Student: The target is a GYD domain-containing protein from Hyphomicrobiales, with this sequence: MAIFITQGRYTSDAIKGMIANPENREKAVADLMKKAGGKLLALYFTFGEYDFLSISEAPSEEVMASALIAGAAAGTVSHLRTSVAMTAGQAMKAFKSAQELSKSFKPAGR

The starting design is a 94-residue minibinder: SIDDLVKIGQSLAKQLREAAKQLVKAARNGKGTVTFNIDIDGDIGEITAKNSDEYKRKLAKEIKKTPRFADTAKNVIETANWVLDQFIFLELLQ

Co-folded model of the target and the binder:
Amino acid sequence: MAIFITQGRYTSDAIKGMIANPENREKAVADLMKKAGGKLLALYFTFGEYDFLSISEAPSEEVMASALIAGAAAGTVSHLRTSVAMTAGQAMKAFKSAQELSKSFKPAGR
Amino acid sequence: SIDDLVKIGQSLAKQLREAAKQLVKAARNGKGTVTFNIDIDGDIGEITAKNSDEYKRKLAKEIKKTPRFADTAKNVIETANWVLDQFIFLELLQ
């Protein structure tokens, strides 16, 4: 399982629909993620270039891509971007592994 | 339904990942064109493309023809293009 941070924009039709029939957007996105094989961890509405930010876990980039395509096909979102993320603890393990590799690297010589 | 959209998303994501692999392989081997089998919401066809730009243009044409995507084709095409580029980048790192 990996963490994915996704941002995107709501379409004009989606905004109109949410105003006309306010609903729990988080529950709708959570259901989509679960059906795709992942899990929604958090969803925020955001100001600026993007309209939302979500945090999800999924087993692969392919699973996350399938959810992005499904969301786009539903007509509610556009300009979708996702990044695989790691925690500070995961990053620390990677830095420690790089340190150990540097210790085992021999300078040129016999 | 959501189930149907998820199935289509899974199928297209798999096809885009395979397309990325074949496009990178063809470029590395100096091959001119590649033929891809495609399946968009049960509409089976073929794309022949020399590079990712041609693949994207021909895939966009097929998505626009798909009745399920009549109102969402632009969003689906934009997302598919971005996903393909990400899969190509991942393939180049291998």

Where does it sit on the target?

Tutor: The site centres on an alanine-rich helical stretch of the target, from Glu61 to Ala74, flanked by Leu32 and Lys35 and by a strand carrying Arg81 and Thr82. The binder covers it mainly with its first and third helices. All the structures and changes in binding here come from computation, not measurement.

Student: Each trial mutates the working design, the best one so far. What does Ile2Leu + Leu5Asn do to the starting binder?

Tutor: Predicted binding stays about the same, so neither mutation is kept. Both lie in the first helix. Leu2 still meets the target's Leu32 but trades Lys35 for Asp31. Position 5 shifts from the target's Ala73 and Ala74 to Ala70 and Ala73, while the binder's Phe69 leaves Ala73.

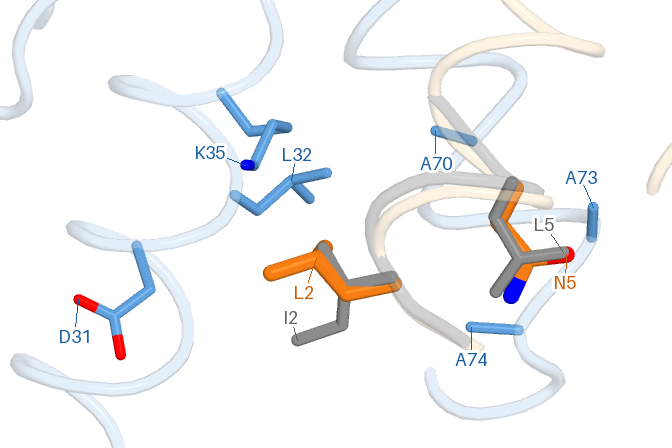
Ile2Leu + Leu5Asn is shown near the target's Asp31, Leu32, Lys35 and Ala73, with old side chains gray, new ones orange and target residues blue. Throughout, dashed lines are the polar contacts of just the one model drawn; a bond that most other predictions lack is treated as absent in the text.

Student: What about Leu5Asn + Arg17Leu?

Tutor: That pair is predicted to bind about equally well. Asn5 keeps leucine's partners and adds the target's Ala70, and Leu17, in the first helix, rests against the target's Glu62, which arginine only grazes. The binder's Phe69 again loses its contact.

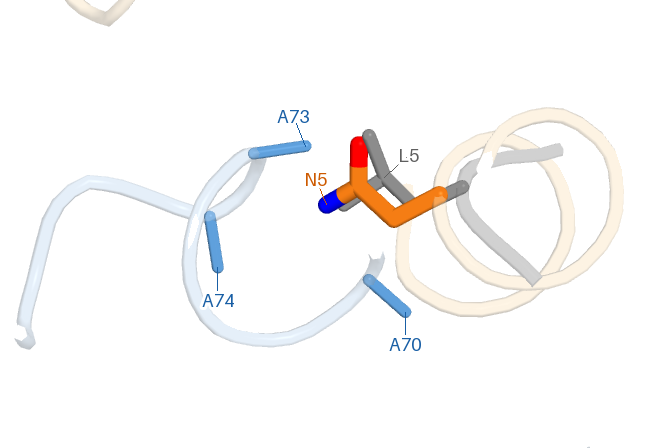
Leu5Asn is shown with the target's Ala70, Ala73 and Ala74.

Student: And Val76Thr + Trp82Leu + Phe87Arg, in the third helix?

Tutor: This variant is predicted to bind far worse. Thr76 hardly reaches the target's Ala73, where valine sits snugly. Leu82 meets the target's Leu80 instead of Arg81 and Thr82. Arg87 forms a salt bridge with the target's Glu61 but gives up phenylalanine's spread over Glu61, Glu62 and Ala65. The binder's Asn75 also loses a hydrogen bond, though its Gln86 gains one. Lost nonpolar contact plausibly outweighs the gains, but no single mutation can be blamed.

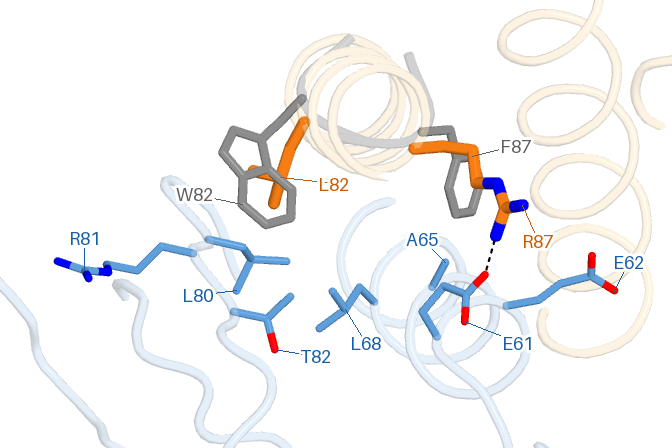
Trp82Leu + Phe87Arg is shown with the target's Glu61, Ala65, Leu80, Arg81 and Thr82.

Student: How does Leu5Asn + Ile44Lys + Glu91Ala fare?

Tutor: Predicted binding is essentially unchanged. Asn5 trades the target's Ala74 for Ala70. Binder positions 44, in the second strand, and 91, in the third helix, have no lasting contact with the target before or after.

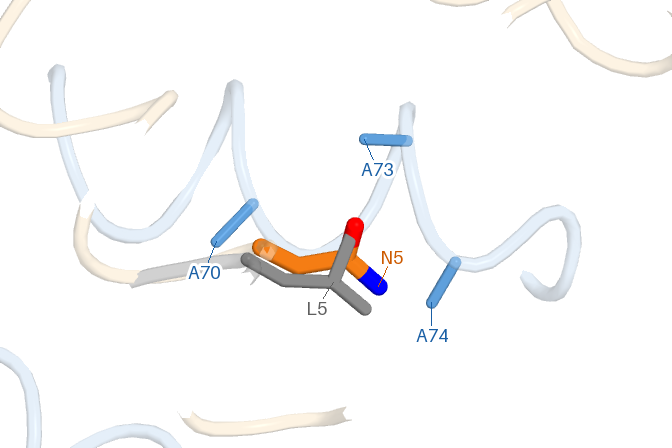
Leu5Asn appears beside the target's Ala70, Ala73 and Ala74.

Student: What happens with Ile2Gly + Leu5Ile + Ala13Val?

Tutor: It is predicted to bind far worse. Gly2, lacking a side chain, loses the target's Leu32 and only brushes Lys35, while Ile5 leaves the target's Ala73 and Ala74 for Ala70. Val13 adds the target's Glu62 to Ala65 and Ser66, but the binder's Phe87 comes away from Glu61 and Ala65. Valine may crowd a close fit and glycine may loosen the helix, but their effects cannot be separated.

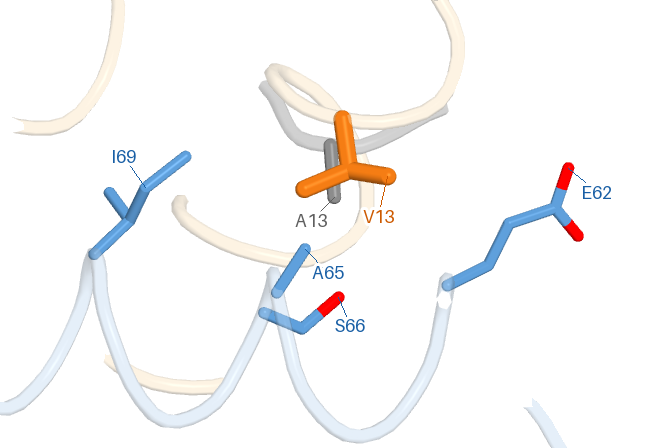
Ala13Val is shown with the target's Glu62, Ala65, Ser66 and Ile69.

Student: And Glu78Asp + Leu90Met?

Tutor: No real change in binding is predicted. In the third helix, the shorter Asp78 drops a faint contact with the target's His79, and Met90, still nonpolar, lies against the target's Glu61 as leucine does.

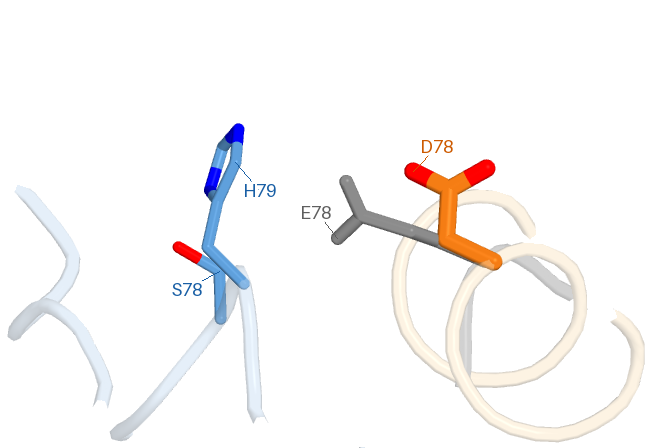
Glu78Asp is shown near the target's Ser78 and His79.

Student: What does Asn51Asp + Trp82His do?

Tutor: The design is predicted to bind worse. Loop position 51 stays off the interface. His82 keeps the target's Arg81 but loses Thr82, and the binder's Asn75 no longer hydrogen-bonds to the backbone of the target's Val77. The smaller ring may cover the strand less well.

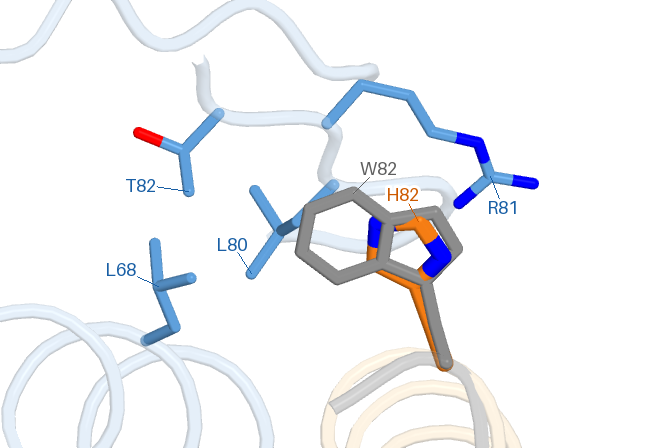
Trp82His is shown with the target's Leu68, Leu80, Arg81 and Thr82.

Student: How about Asp3Glu + Glu78Ala?

Tutor: Predicted binding holds level. Glu3 carries aspartate's negative charge and preserves the salt bridge to the target's Lys35. Ala78 gives up only the glancing contact with the target's His79.

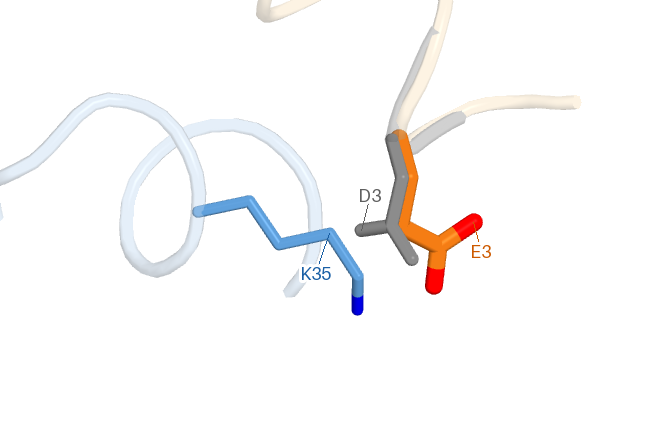
Asp3Glu is shown with the target's Lys35.

Student: And Leu5Tyr + Trp82His?

Tutor: This pair is predicted to bind worse. Tyr5 adds the target's Ala70 to leucine's partners, and the binder's Gln86 gains a hydrogen bond to the backbone of the target's Thr82, but His82 again loses touch with that residue. Histidine is shared by both setbacks, making it the likelier cause.

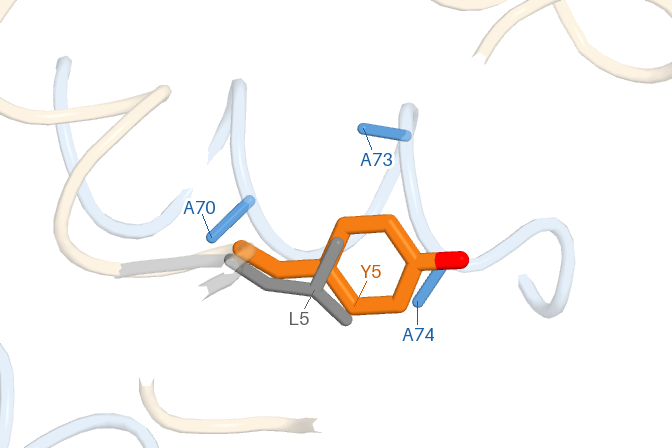
Leu5Tyr is shown with the target's Ala70, Ala73 and Ala74.

Student: What comes of Thr72Arg + Phe87Ser?

Tutor: Worse binding is predicted. Arg72, in a loop, keeps threonine's contacts with the target's Ala73 and Gly75, including the hydrogen bond to Ala73's backbone. Small, polar Ser87 loses all of phenylalanine's contacts, which suggests the cost lies there, although contacts also shift at binder positions 5, 75, 79 and 82.

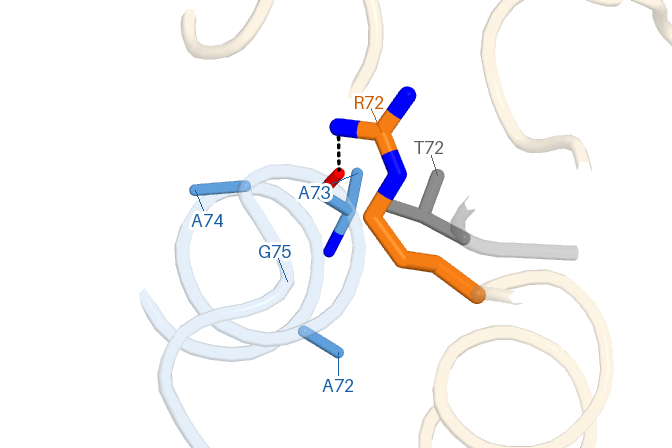
Thr72Arg is shown with the target's Ala72, Ala73, Ala74 and Gly75.

Student: And Val6Leu + Val76Lys + Leu90Gly?

Tutor: It is predicted to bind far worse, and cannot be placed reliably on the target, so its contacts are unknown. In the working design, Val6 meets the target's Lys35 and Ala36, Val76 its Ala73, and Leu90 its Glu61. Burying a charged lysine against alanine could be costly, as could extra bulk at 6 or a helical glycine at 90.

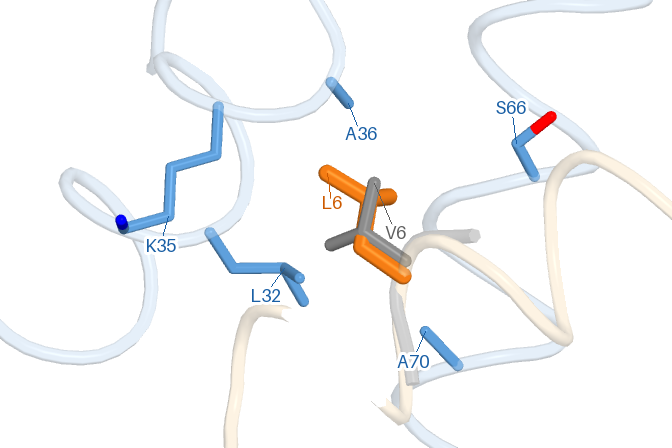
Val6Leu is shown with the target's Leu32, Lys35, Ala36, Ser66 and Ala70.

Student: What about Ile2Leu + Glu78Asp + Phe89Ala?

Tutor: This variant is predicted to bind better and replaces the start as the working design. Leu2 keeps the target's Leu32 and Lys35 and adds Asp31. Asp78 loses the faint touch on the target's His79, and position 89, in the third helix, stays clear of the target. Leucine's wider reach may help, but Ile2Leu and Glu78Asp each appear in an earlier neutral trial, so the contacts leave the cause unsettled.

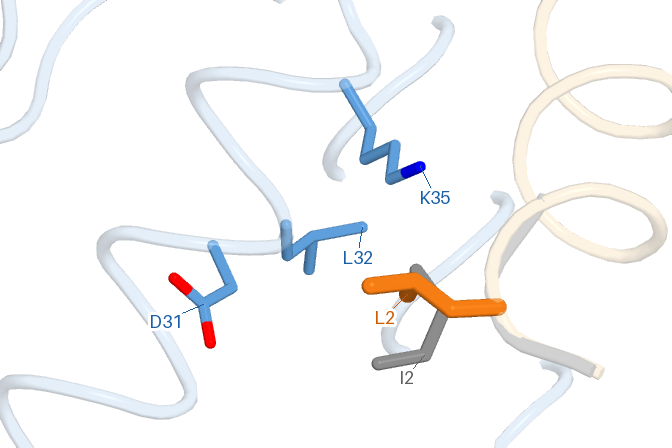
Ile2Leu is shown with the target's Asp31, Leu32 and Lys35.

Student: From there, what does Thr48Ile + Asp78Glu + Trp82Arg do?

Tutor: The result is predicted to bind far worse, with no trustworthy bound arrangement. Binder positions 48 and 78 are off the interface beforehand, and Glu78 simply restores the starting residue. Suspicion falls on Arg82, which would replace an aromatic ring with a positive charge beside the target's Arg81.

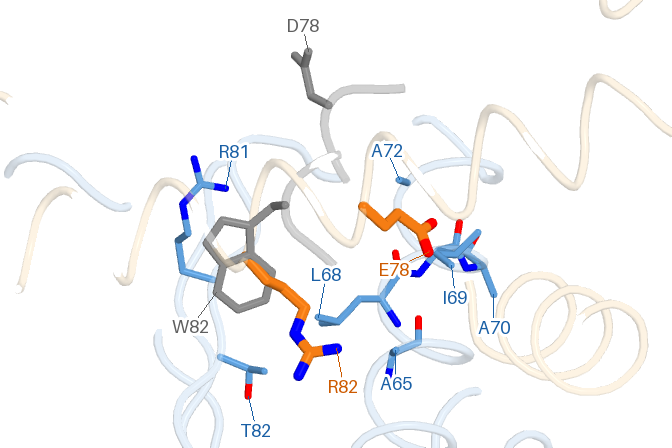
Asp78Glu + Trp82Arg is laid onto the earlier design's pose, near the target's Leu68, Ala72, Arg81 and Thr82.

Student: And Arg17Leu + Trp82Tyr?

Tutor: The pair is predicted to bind better, and both mutations join the working design. Leu17 only grazes the target's Glu62, as arginine does. Tyr82 keeps a ring against the target's Arg81 and replaces tryptophan's packing against Thr82 with a hydrogen bond to that residue's backbone. That bond is a plausible source of the gain, though the mutation is not tested alone.

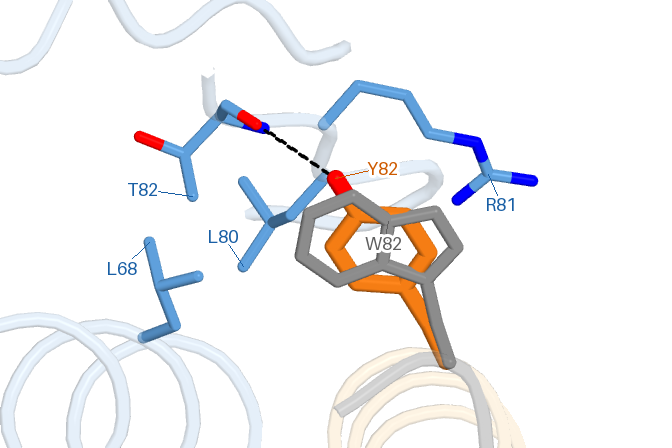
Trp82Tyr is shown with the target's Leu68, Leu80, Arg81 and Thr82.

Student: How does Leu5Asn + Thr66Val compare?

Tutor: It is predicted to bind about as well, so the working design stands. Asn5 exchanges the target's Ala74 for Ala70 while holding Ala73, and binder loop position 66 makes no lasting contact either way.

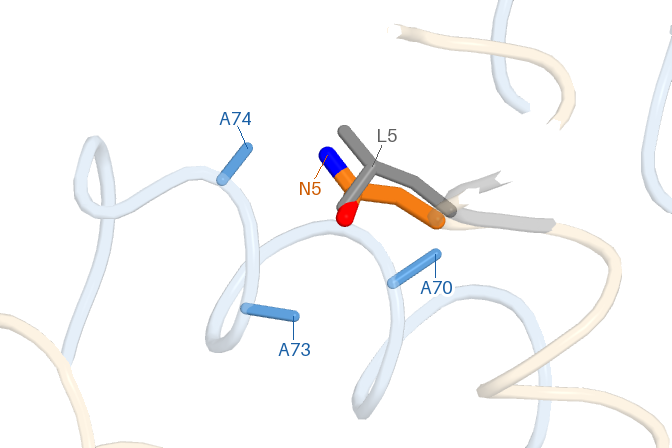
Leu5Asn is drawn alongside the target's Ala70, Ala73 and Ala74.

Student: What about Leu5Asn + Glu18Asn?

Tutor: Predicted binding hardly moves. Asn5 adds the target's Ala70, and position 18, in the first helix, stays off the interface. The binder's Phe69 contact and Thr72 hydrogen bond with the target's Ala73 disappear, as does Asp3's packing against the target's Lys35. The contacts do not explain why this costs so little.

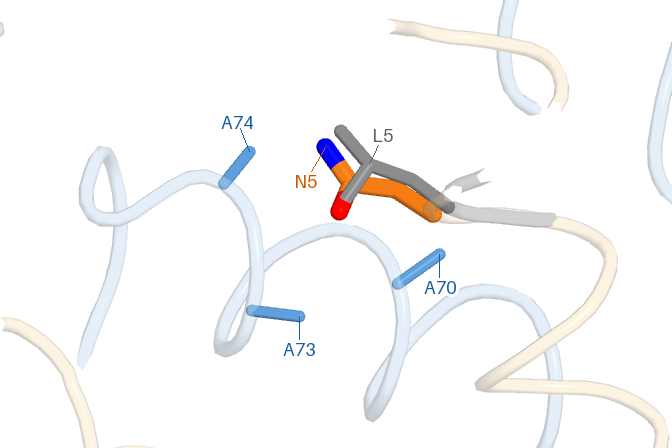
Leu5Asn is shown near the target's Ala70, Ala73 and Ala74.

Student: And Thr33Pro + Lys64Arg?

Tutor: Binding is predicted to be much the same. Binder positions 33, in a loop, and 64, in the second helix, do not engage the target with either side chain.

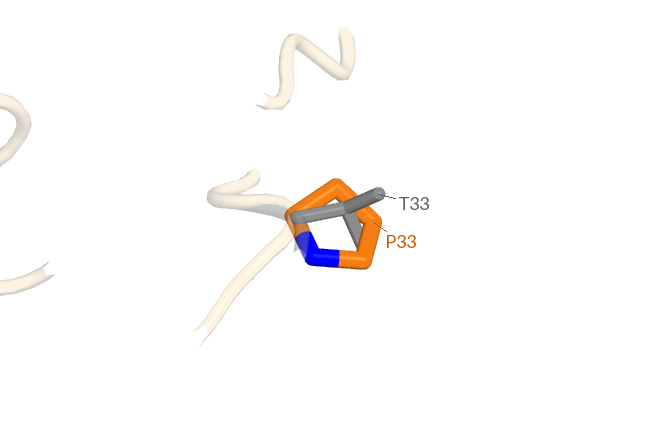
Thr33Pro is shown with no target residue close enough to draw.

Student: Which design comes out best overall?

Tutor: The one carrying Ile2Leu + Arg17Leu + Glu78Asp + Trp82Tyr + Phe89Ala. It is predicted to bind better than the start, with a confidently modelled interface. Its sequence is: SLDDLVKIGQSLAKQLLEAAKQLVKAARNGKGTVTFNIDIDGDIGEITAKNSDEYKRKLAKEIKKTPRFADTAKNVIDTANYVLDQFIALELLQ

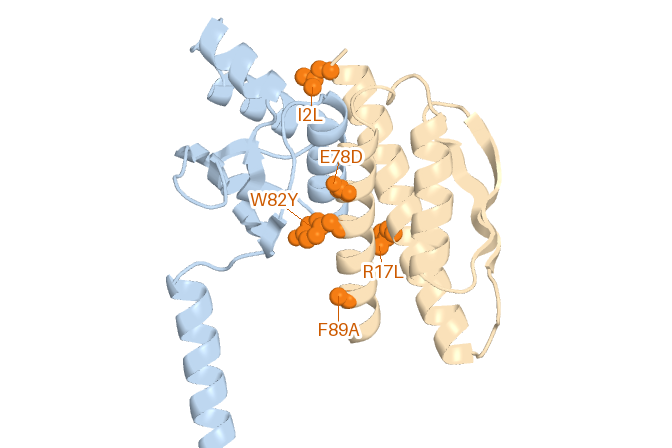
The whole final complex is shown with the target pale blue, the binder pale orange and the side chains that differ from the start as orange spheres.

Student: So what does this target want from a binder?

Tutor: The predictions favor a largely nonpolar face over the target's alanine-rich helix, supplied by the binder's Leu12, Ala13, Val76, Thr79, Val83 and Phe87, with Thr72 and Asn75 hydrogen-bonding to the target's backbone. On one flank they favor a nonpolar residue such as leucine at binder position 2, with either acidic residue at 3 facing the target's Lys35. On the other they favor a large aromatic at 82, with tyrosine in the best design. Binder position 5 tolerates asparagine, and 90 methionine, without evident gain.

They disfavor histidine, leucine or arginine at binder position 82, serine or arginine at 87, and threonine or lysine at 76. Glycine at 2 or 90 and extra bulk at 6 or 13 also appear only in poorer variants. All these warnings come from combined mutations, so they are firmest where the pattern repeats, at 76, 82 and 87.